# Designing a minibinder against a Streptomyces DUF1877 family protein

A binder at this site has to reconcile two kinds of chemistry. The target, a DUF1877 family protein from Streptomyces, presents acidic and basic side chains close to nonpolar patches and glycine-rich loops. Covering the greasy surface risks stripping water from the neighboring charges, which then need partners of their own.

Target sequence: MSLFALPRHEVHGGFEQVLSRWRALEDDESDDLCDLGEDANVVERLLERAGAGEGALSAVSGETVLGDDGVGTVCTVLSPQEVVGVADFIASVDVDEVMRNAPDVLSGIIRGGIPVGYLEDLHETLDALWRLYGSAARDGLCVAQVFEG

Starting minibinder, 70 residues: MSEEELFEEVLALASEAYEAAEGESLPQARIFLLRNSARYMRRLFEGASGYFEDIREELESFIRRARRRR

Computed backbone of the complex, before any changes:
Amino acid sequence: MSLFALPRHEVHGGFEQVLSRWRALEDDESDDLCDLGEDANVVERLLERAGAGEGALSAVSGETVLGDDGVGTVCTVLSPQEVVGVADFIASVDVDEVMRNAPDVLSGIIRGGIPVGYLEDLHETLDALWRLYGSAARDGLCVAQVFEG
Amino acid sequence: MSEEELFEEVLALASEAYEAAEGESLPQARIFLLRNSARYMRRLFEGASGYFEDIREELESFIRRARRRR
Repeated sequence: MSLFALPRHEVHGGFEQVLSRWRALEDDESDDLCDLGEDANVVERLLERAGAGEGALSAVSGETVLGDDGVGTVCTVLSPQEVVGVADFIASVDVDEVMRNAPDVLSGIIRGGIPVGYLEDLHETLDALWRLYGSAARDGLCVAQVFEG
Repeated sequence: MSEEELFEEVLALASEAYEAAEGESLPQARIFLLRNSARYMRRLFEGASGYFEDIREELESFIRRARRRR
């Protein structure tokens, strides 16, 4: 699962234009693409633990379906106003505090040890997510979320 | 129920939930996310039964809601 920011006029270009931008970012391995990979559900749980409420779901999964390709790819989008709302929620939460709570969140769902490097990689992912929403909100941008089946 | 049996139940429920969500792109995307996350957690972590139980509850709840609408 991946997220990126884009201008509202590109969203008005529709699902195919937004999906084309996603593929370009992916092919270029661009830092503008926030890749949650298969950790998206864990990220959502961490955000819920940090603040409770709907902000965590919107941040990870978006709010509005822009479209789908009928074979497992779905794109959701947040309007600039929705992005500001998510960014405000995220700004009220300290990434370092989220990471201090991560062992407790994970211990509620797994019994084994946490793999070496997992928490560090997760921290880098959260930092990228914070930067995405912070810059998108400042610049009046939309955020797109791309789900792959 | 063993962890393996619980994981296989999660995969079966995800398939059932996906069919129940026909024509609803966002619910179907969420179901794929949960299924893929369960597979990932099984590979990555030792002892993920608590995670599989949580996903099972979410999928069961979704199926119940979907069936009431139909």

The binder lays its second helix across the site, with the following loop and third helix completing the interface. All structures and outcomes here come from computation, with no affinity measured. Every swap is in the binder, and each mutant is built on and compared with the baseline, the best design so far.

## F32Q/Y40D

F32Q/Y40D is computed to be unfavorable. In the baseline, binder Phe32 lies against target Gly72 and Gly149, and binder Tyr40 against target Glu38. The mutant cannot be placed reliably, so its contacts are unknown. Glutamine gives up a flat face suited to glycine backbone, and aspartate brings negative charge toward a glutamate; either could contribute.

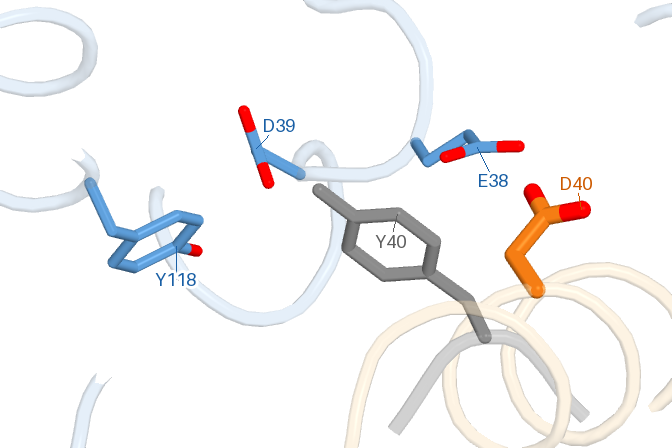
Y40D near target Glu38, Asp39 and Tyr118, with the old side chain gray, the new one orange and target residues blue, as in all close-ups. These views use one predicted model apiece and draw its polar contacts as dashes; the text follows the consensus of the predictions, so the two can differ.

## S25L/L34Q/E46S

The calculation strongly disfavors S25L/L34Q/E46S and finds no dependable binding mode. Binder Ser25 hydrogen-bonds to target Asp68 beside Val74, which a leucine side chain cannot do. The other swaps are harder to read: binder Leu34 only grazes target Asn41, and binder Glu46 bonds to target Gly112 through backbone atoms that serine also has.

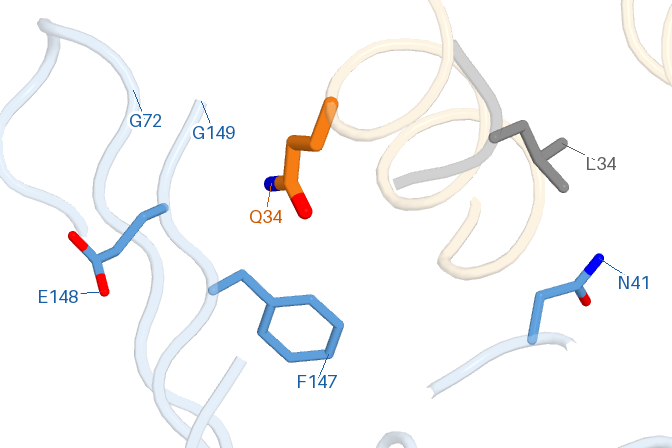
L34Q overlaid on the baseline pose, with target Asn41, Gly72 and Phe147.

## S25D/R30L/E46T

S25D/R30L/E46T brings a large predicted loss, with the pose unresolved. Aspartate at binder position 25 would face target Asp68, a likely repulsion. Leucine cannot replace binder Arg30's salt bridge to target Glu44 or its hydrogen bond to Asn41. Threonine might also alter the loop that meets target Gly112, and these effects cannot be separated.

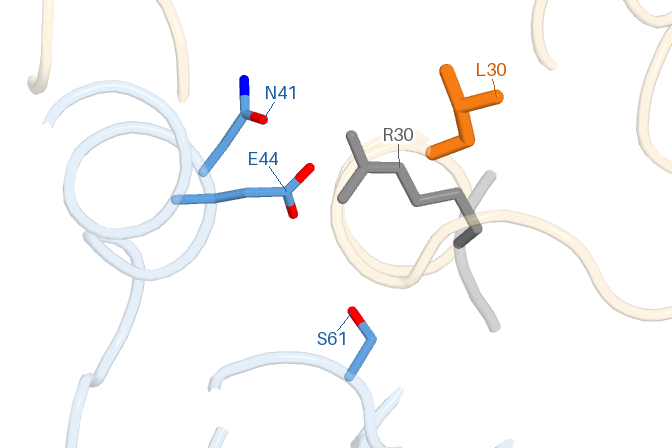
R30L overlaid on the baseline pose, with target Asn41, Glu44 and Ser61.

## R35H/S37R/D54L

R35H/S37R/D54L ranks far worse, and no trustworthy complex emerges. D54L removes the binder's salt bridge to target Arg45. Binder Ser37 sits at the edge of contact with target Glu38 and Asn41, where arginine may be too bulky. Binder Arg35 only brushes target Gly149, so its contacts say little about the histidine.

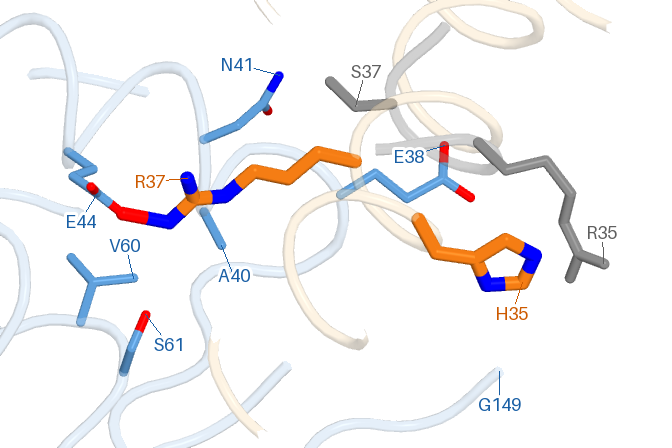
S37R and R35H, with target Glu38, Asn41, Glu44 and Gly149.

## L44P/I63L

L44P/I63L is predicted to bind much more weakly, in no well-defined orientation. Binder Leu44 rests against target Pro115 and Tyr118 near the end of helix 2. Proline lacks a backbone NH and could distort that turn and the loop beyond. Binder Ile63 has no consistent target contact, though an effect on folding remains possible.

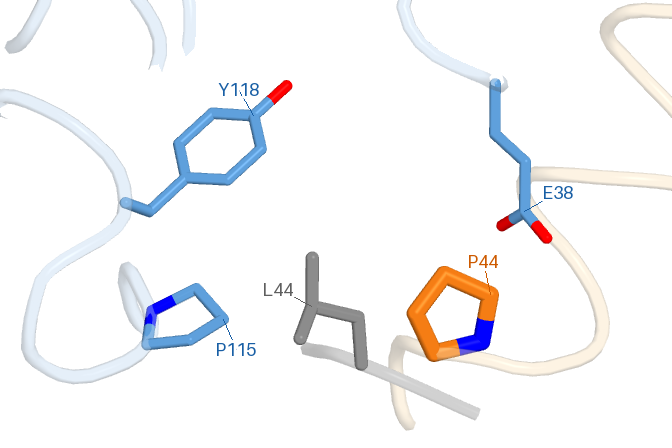
L44P beside target Glu38, Pro115 and Tyr118.

## R30Y/F32L

For R30Y/F32L the computed effect is strongly unfavorable, and the placement is uncertain. Tyrosine lacks the charge with which binder Arg30 pairs with target Glu44, and may not reproduce its bond to Asn41. Leucine stays nonpolar but gives up the binder's ring over target Gly72 and Gly149. The lost charge pair is a plausible cause, although this mutant does not isolate it.

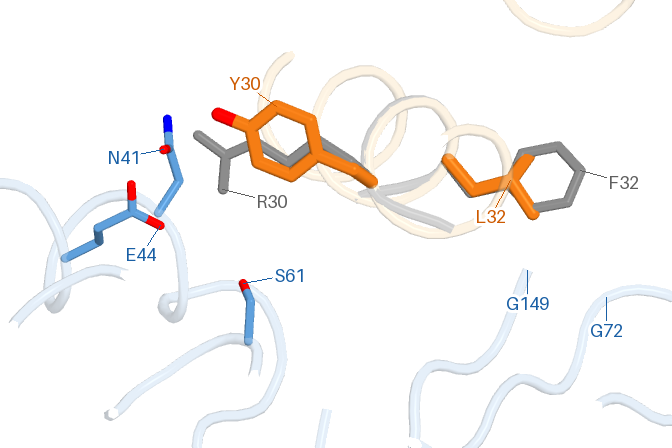
F32L and R30Y overlaid on the baseline pose, with target Asn41, Glu44, Gly72 and Gly149.

## L34Q/F45E

L34Q/F45E is heavily disfavored by the calculation, which settles on no convincing pose. Binder Phe45 nestles among target Ile110, Ile114, Pro115 and Tyr118. A carboxylate there would lose water without finding a countercharge. That seems more consequential than changing binder Leu34's glancing contact with target Asn41, but L34Q is never seen alone.

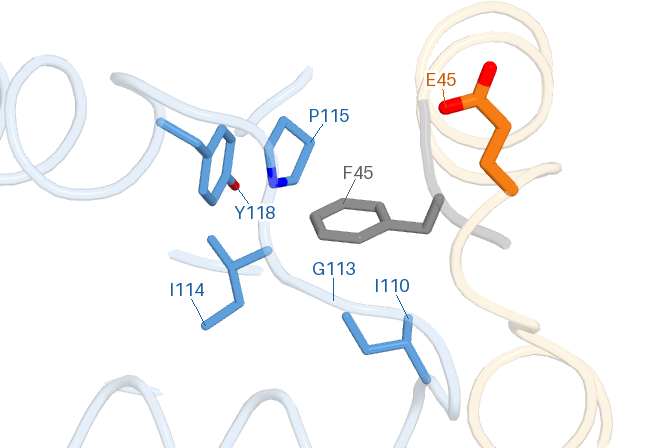
F45E overlaid on the baseline pose, with target Ile110, Ile114, Pro115 and Tyr118.

## L26I/G47Y

L26I/G47Y ranks worse, without a reliable bound structure. Binder Leu26 contacts target Val65 and Phe147; isoleucine keeps the chemistry but branches closer to the backbone. Binder Gly47 makes a main-chain hydrogen bond with target Arg111, and tyrosine may resist the loop geometry that glycine allows.

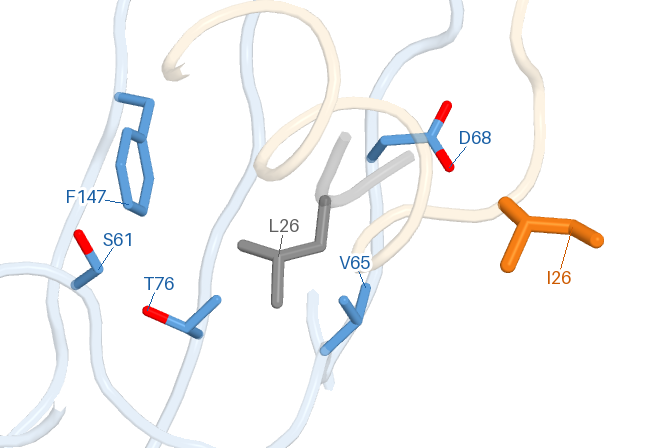
L26I overlaid on the baseline pose, with target Val65, Asp68 and Phe147.

## L11E/Y40R/S49E

L11E/Y40R/S49E brings a large predicted gain and becomes the baseline. Binder Tyr40 simply lay against target Glu38, whereas Arg40 keeps that contact and forms a salt bridge with Asp39. Binder Ser49 was only loosely near target Ile109 and Arg111, whereas Glu49 forms a salt bridge with Arg111. Binder position 11 has no persistent target contact either way.

Elsewhere, binder Arg30 switches its hydrogen bond from target Asn41 to Ser61, binder Met41 picks up target Val42, and binder Leu44 loses target Pro115. Matching charges at two separate places is the likely explanation, though the credit belongs to the swaps as a set.

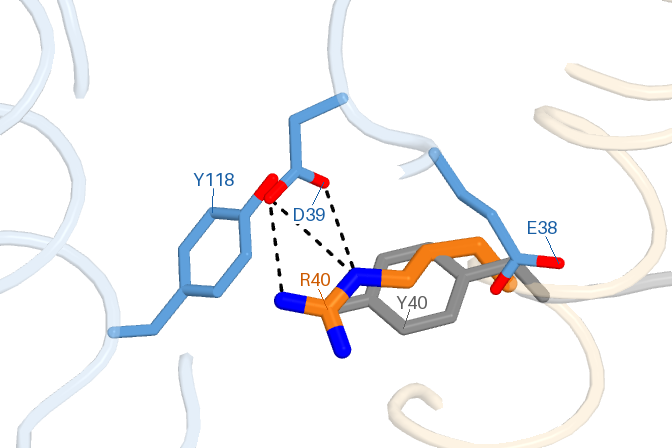
Y40R beside target Glu38, Asp39 and Tyr118.

## L44V/G50A

L44V/G50A is predicted to bind more tightly, and both swaps are carried forward. Where binder Leu44 now meets only target Tyr118, the shorter Val44 contacts Pro115 as well. Binder Ala50 closes onto target Ile109, which glycine hardly reached, and binder Met41 shifts from target Val42 to Ile109. The pair seems to improve the nonpolar fit, and alanine may also steady helix 3.

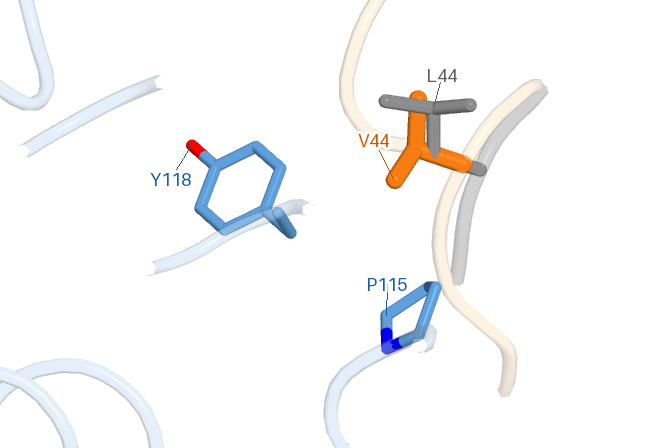
L44V beside target Pro115 and Tyr118.

## A29N/R40H/E58I

The calculation puts A29N/R40H/E58I far below the new baseline and leaves its pose in doubt. Binder Ala29 fits against target Val74 and Phe147, a poor setting for a larger, polar amide. Histidine, shorter and mostly neutral, is unlikely to sustain binder Arg40's salt bridge to target Asp39. Binder Glu58 has only marginal contact with target Arg45, though isoleucine also removes any longer-range attraction.

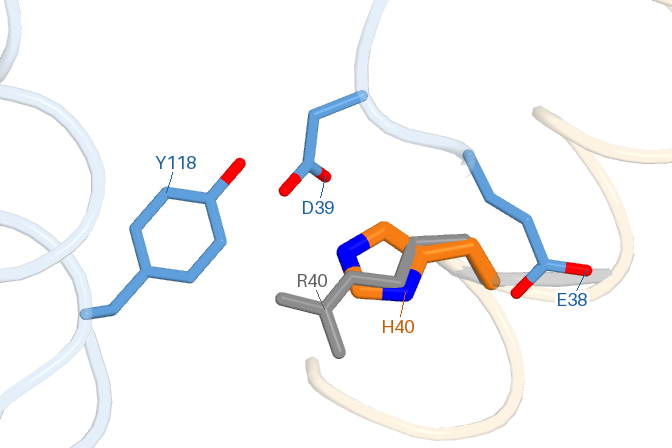
R40H overlaid on the baseline pose, with target Glu38, Asp39 and Tyr118.

## F32Y/G47E

F32Y/G47E is computed to be very unfavorable, with no secure placement. Tyrosine adds a hydroxyl to the binder ring lying over target Gly72 and Gly149. Glutamate replaces the binder glycine whose backbone bonds to target Arg111. As with G47Y, a side chain may strain the loop, whatever its charge, but both glycine swaps come with a second change.

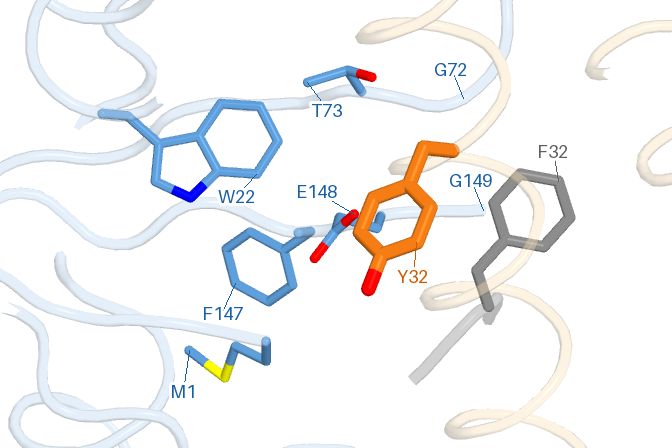
F32Y overlaid on the baseline pose, with target Gly72, Phe147, Glu148 and Gly149.

## R30D/L34V/R43A

A large predicted loss follows R30D/L34V/R43A, and the complex is poorly defined. Binder Arg30 pairs with target Glu44 and bonds to Ser61, while binder Arg43 pairs with target Glu38. The swaps remove both positive charges and put an acid near target Glu44, which probably matters more than binder Leu34's slight touch on target Asn41.

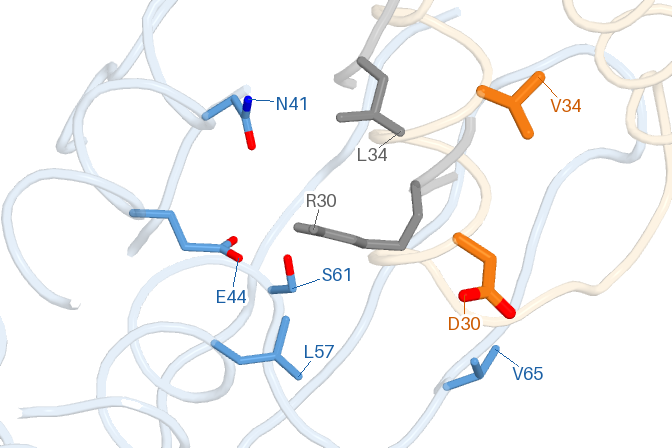
R30D and L34V overlaid on the baseline pose, with target Asn41, Glu44 and Ser61.

## F32L/M41F

F32L/M41F ranks about level with the baseline and is not kept. Binder Phe41 reaches target Val42, Leu106, Ile109 and Ile110, where methionine met only Ile109. Binder Leu32 keeps target Gly149 but lets go of Gly72. Binder Leu26 gains target Val65 and Phe147, while binder Ser25 loses target Val65 and binder Asn36 loses its hydrogen bond to the target's Glu148 backbone.

Gains and losses may cancel. Leucine is tolerated at binder position 32 in this setting, which casts suspicion on the tyrosine in R30Y/F32L, although that mutant had a different baseline.

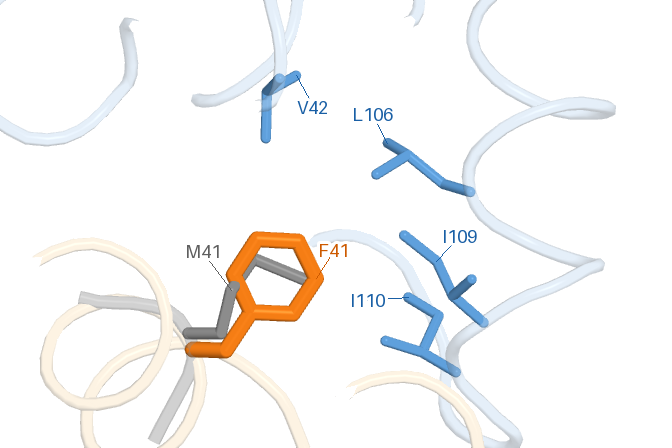
M41F among target Val42, Leu106, Ile109 and Ile110.

## R40K/A48F

R40K/A48F is predicted to bind far more weakly. Binder Lys40 keeps the salt bridge to target Asp39 and the contact with Glu38, though it lies less snugly against Asp39 than arginine. Binder Phe48, like the alanine before it, only skims target Ile109 and Ile110. Binder Arg30 loses its bond to target Ser61 and binder Val44 loses target Tyr118, while binder Leu26 gains target Val65. These modest shifts do not fully explain so large a drop.

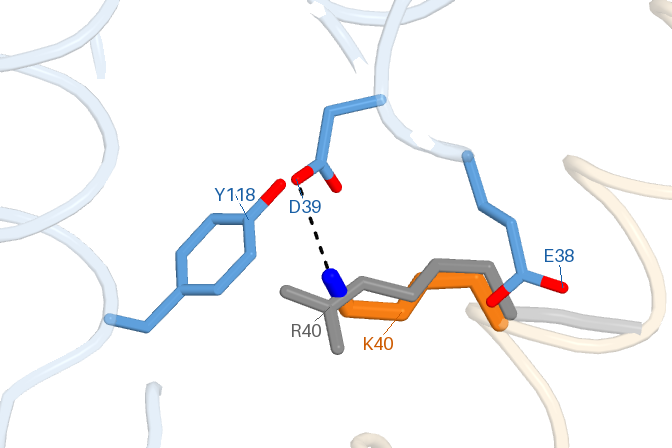
R40K beside target Glu38, Asp39 and Tyr118.

## R40N/Y51S

R40N/Y51S is strongly disfavored, and the calculation cannot position it with confidence. Asparagine cannot supply binder Arg40's charge to target Asp39. Binder Tyr51 hydrogen-bonds to target Asn41, lies against Arg45 and Ile109, and makes a backbone bond with Ile109. Serine could keep the backbone bond but lacks the reach and surface for the rest.

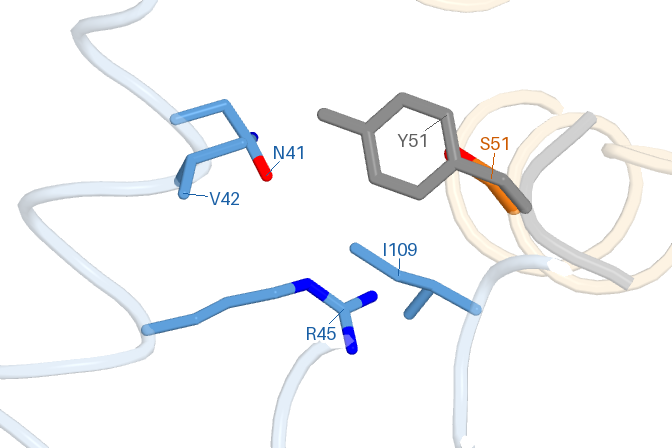
Y51S with target Asn41, Val42, Arg45 and Ile109.

## R30E/L34K

R30E/L34K ranks much worse. Binder Glu30 makes neither arginine's salt bridge to target Glu44 nor its hydrogen bond to Ser61, and only grazes target Leu57 and Ser61. Binder Lys34 loses even leucine's faint contact with target Asn41. Nearby, binder Leu33 trades target Asn41 for Met1, and binder Ser37 settles against target Asn41. Every replacement of binder Arg30 removes the positive charge and accompanies a large predicted loss, suggesting that its pairing with target Glu44 matters.

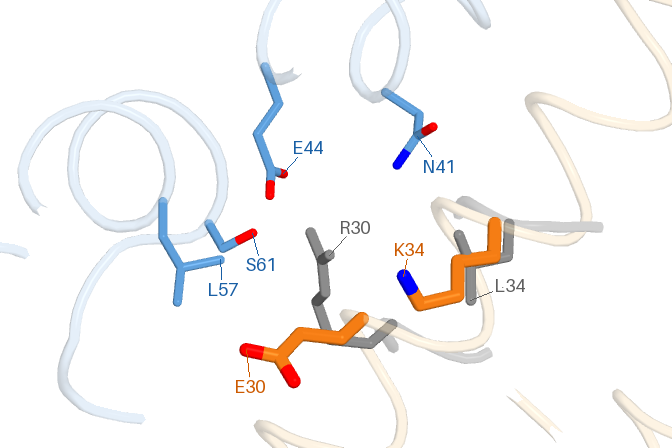
R30E and L34K, with target Asn41, Glu44, Leu57 and Ser61.

## L33Q/S37G/R42M

The computed effect of L33Q/S37G/R42M is a large loss. Binder Leu33 contacts target Ala40, Asn41 and Phe147; glutamine retains only Ala40 of these and adds a hydrogen bond to Glu44. Binder Gly37 loses serine's light touch on target Asn41 and may loosen the helix, while binder position 42 stays out of steady contact.

Binder Phe32 gains target Glu148 and binder Tyr51 draws against target Asn41, but binder Ser25 loses target Val74 and binder Arg30 loses target Ser61. The new hydrogen bond apparently does not repay what is given up.

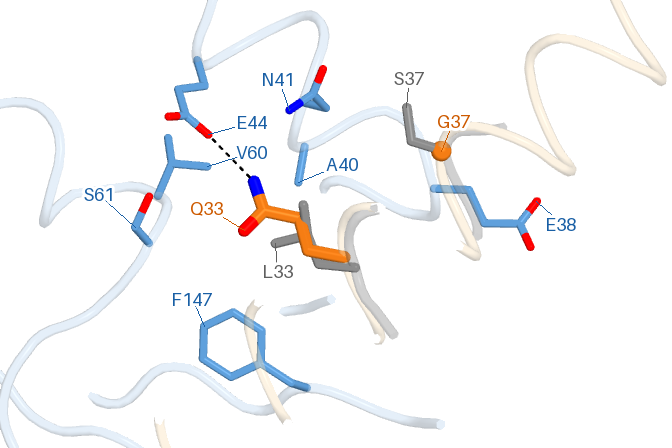
L33Q and S37G, with target Ala40, Asn41, Glu44 and Phe147.

## S37L/R43E

S37L/R43E is computed to be highly unfavorable and yields no credible pose. Glutamate turns binder Arg43's salt bridge with target Glu38 into a likely repulsion. Leucine may crowd the spot where binder Ser37 approaches target Glu38 and Asn41. Size alone would not explain the glycine mutant's result, and each position 37 swap comes with other plausible causes.

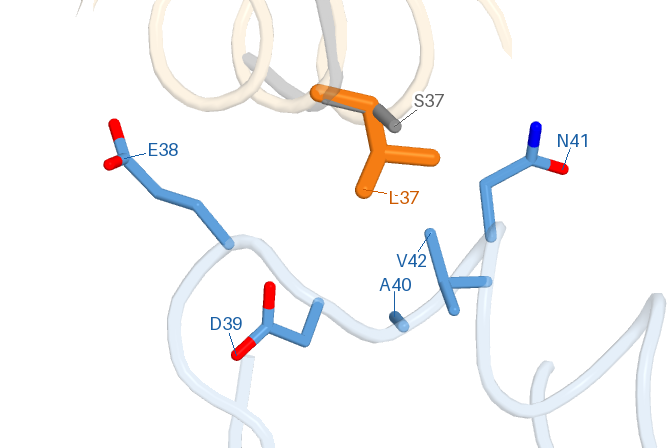
S37L overlaid on the baseline pose, with target Glu38, Ala40 and Asn41.

## The resulting design

The best design overall carries L11E/Y40R/L44V/S49E/G50A. It ranks far better than the start, and its interface is predicted with confidence.

Final sequence: MSEEELFEEVEALASEAYEAAEGESLPQARIFLLRNSARRMRRVFEGAEAYFEDIREELESFIRRARRRR

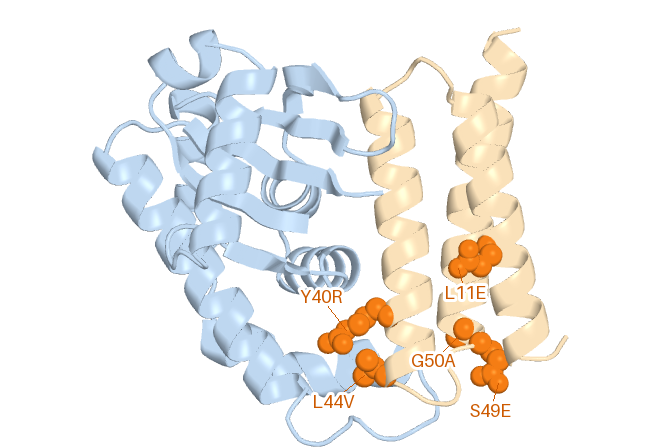
The whole final complex, with the target pale blue, the binder pale orange and the side chains that differ from the start as orange spheres.

## What this target wants from a binder

Because the swaps come in groups, preferences at single positions are inferences. The predictions favor charge matched to each part of the site. Binder arginines at 30, 40 and 43 meet target Glu44, Asp39 and Glu38, respectively, while binder Glu49 and Asp54 meet target Arg111 and Arg45. Lysine at binder position 40 keeps the salt bridge, but its mutant still ranks far worse.

Among the nonpolar contacts, the predictions favor fit over bulk. Binder Ala29 and Leu33 cover the region around target Phe147, and binder Phe32 covers target Gly72 and Gly149. Binder Val44 and Phe45 share target Pro115 and Tyr118, while binder Met41, Ala50 and Tyr51 gather around target Ile109. Binder positions 32 and 41 allow some latitude, accepting leucine and phenylalanine together.

Hydrogen bonds complete the favored interface: binder Ser25 to target Asp68, binder Tyr51 to target Asn41, and binder Asn36 to the backbone of target Glu148. The main chain of binder residues 46 and 47 bonds to target Gly112 and Arg111, and glycine seems the safest choice at 47.

The calculations disfavor designs that put acids at binder positions 25, 30, 40 or 43, polar groups at 29, 33 or 45, proline at 44, or a small residue in place of Tyr51.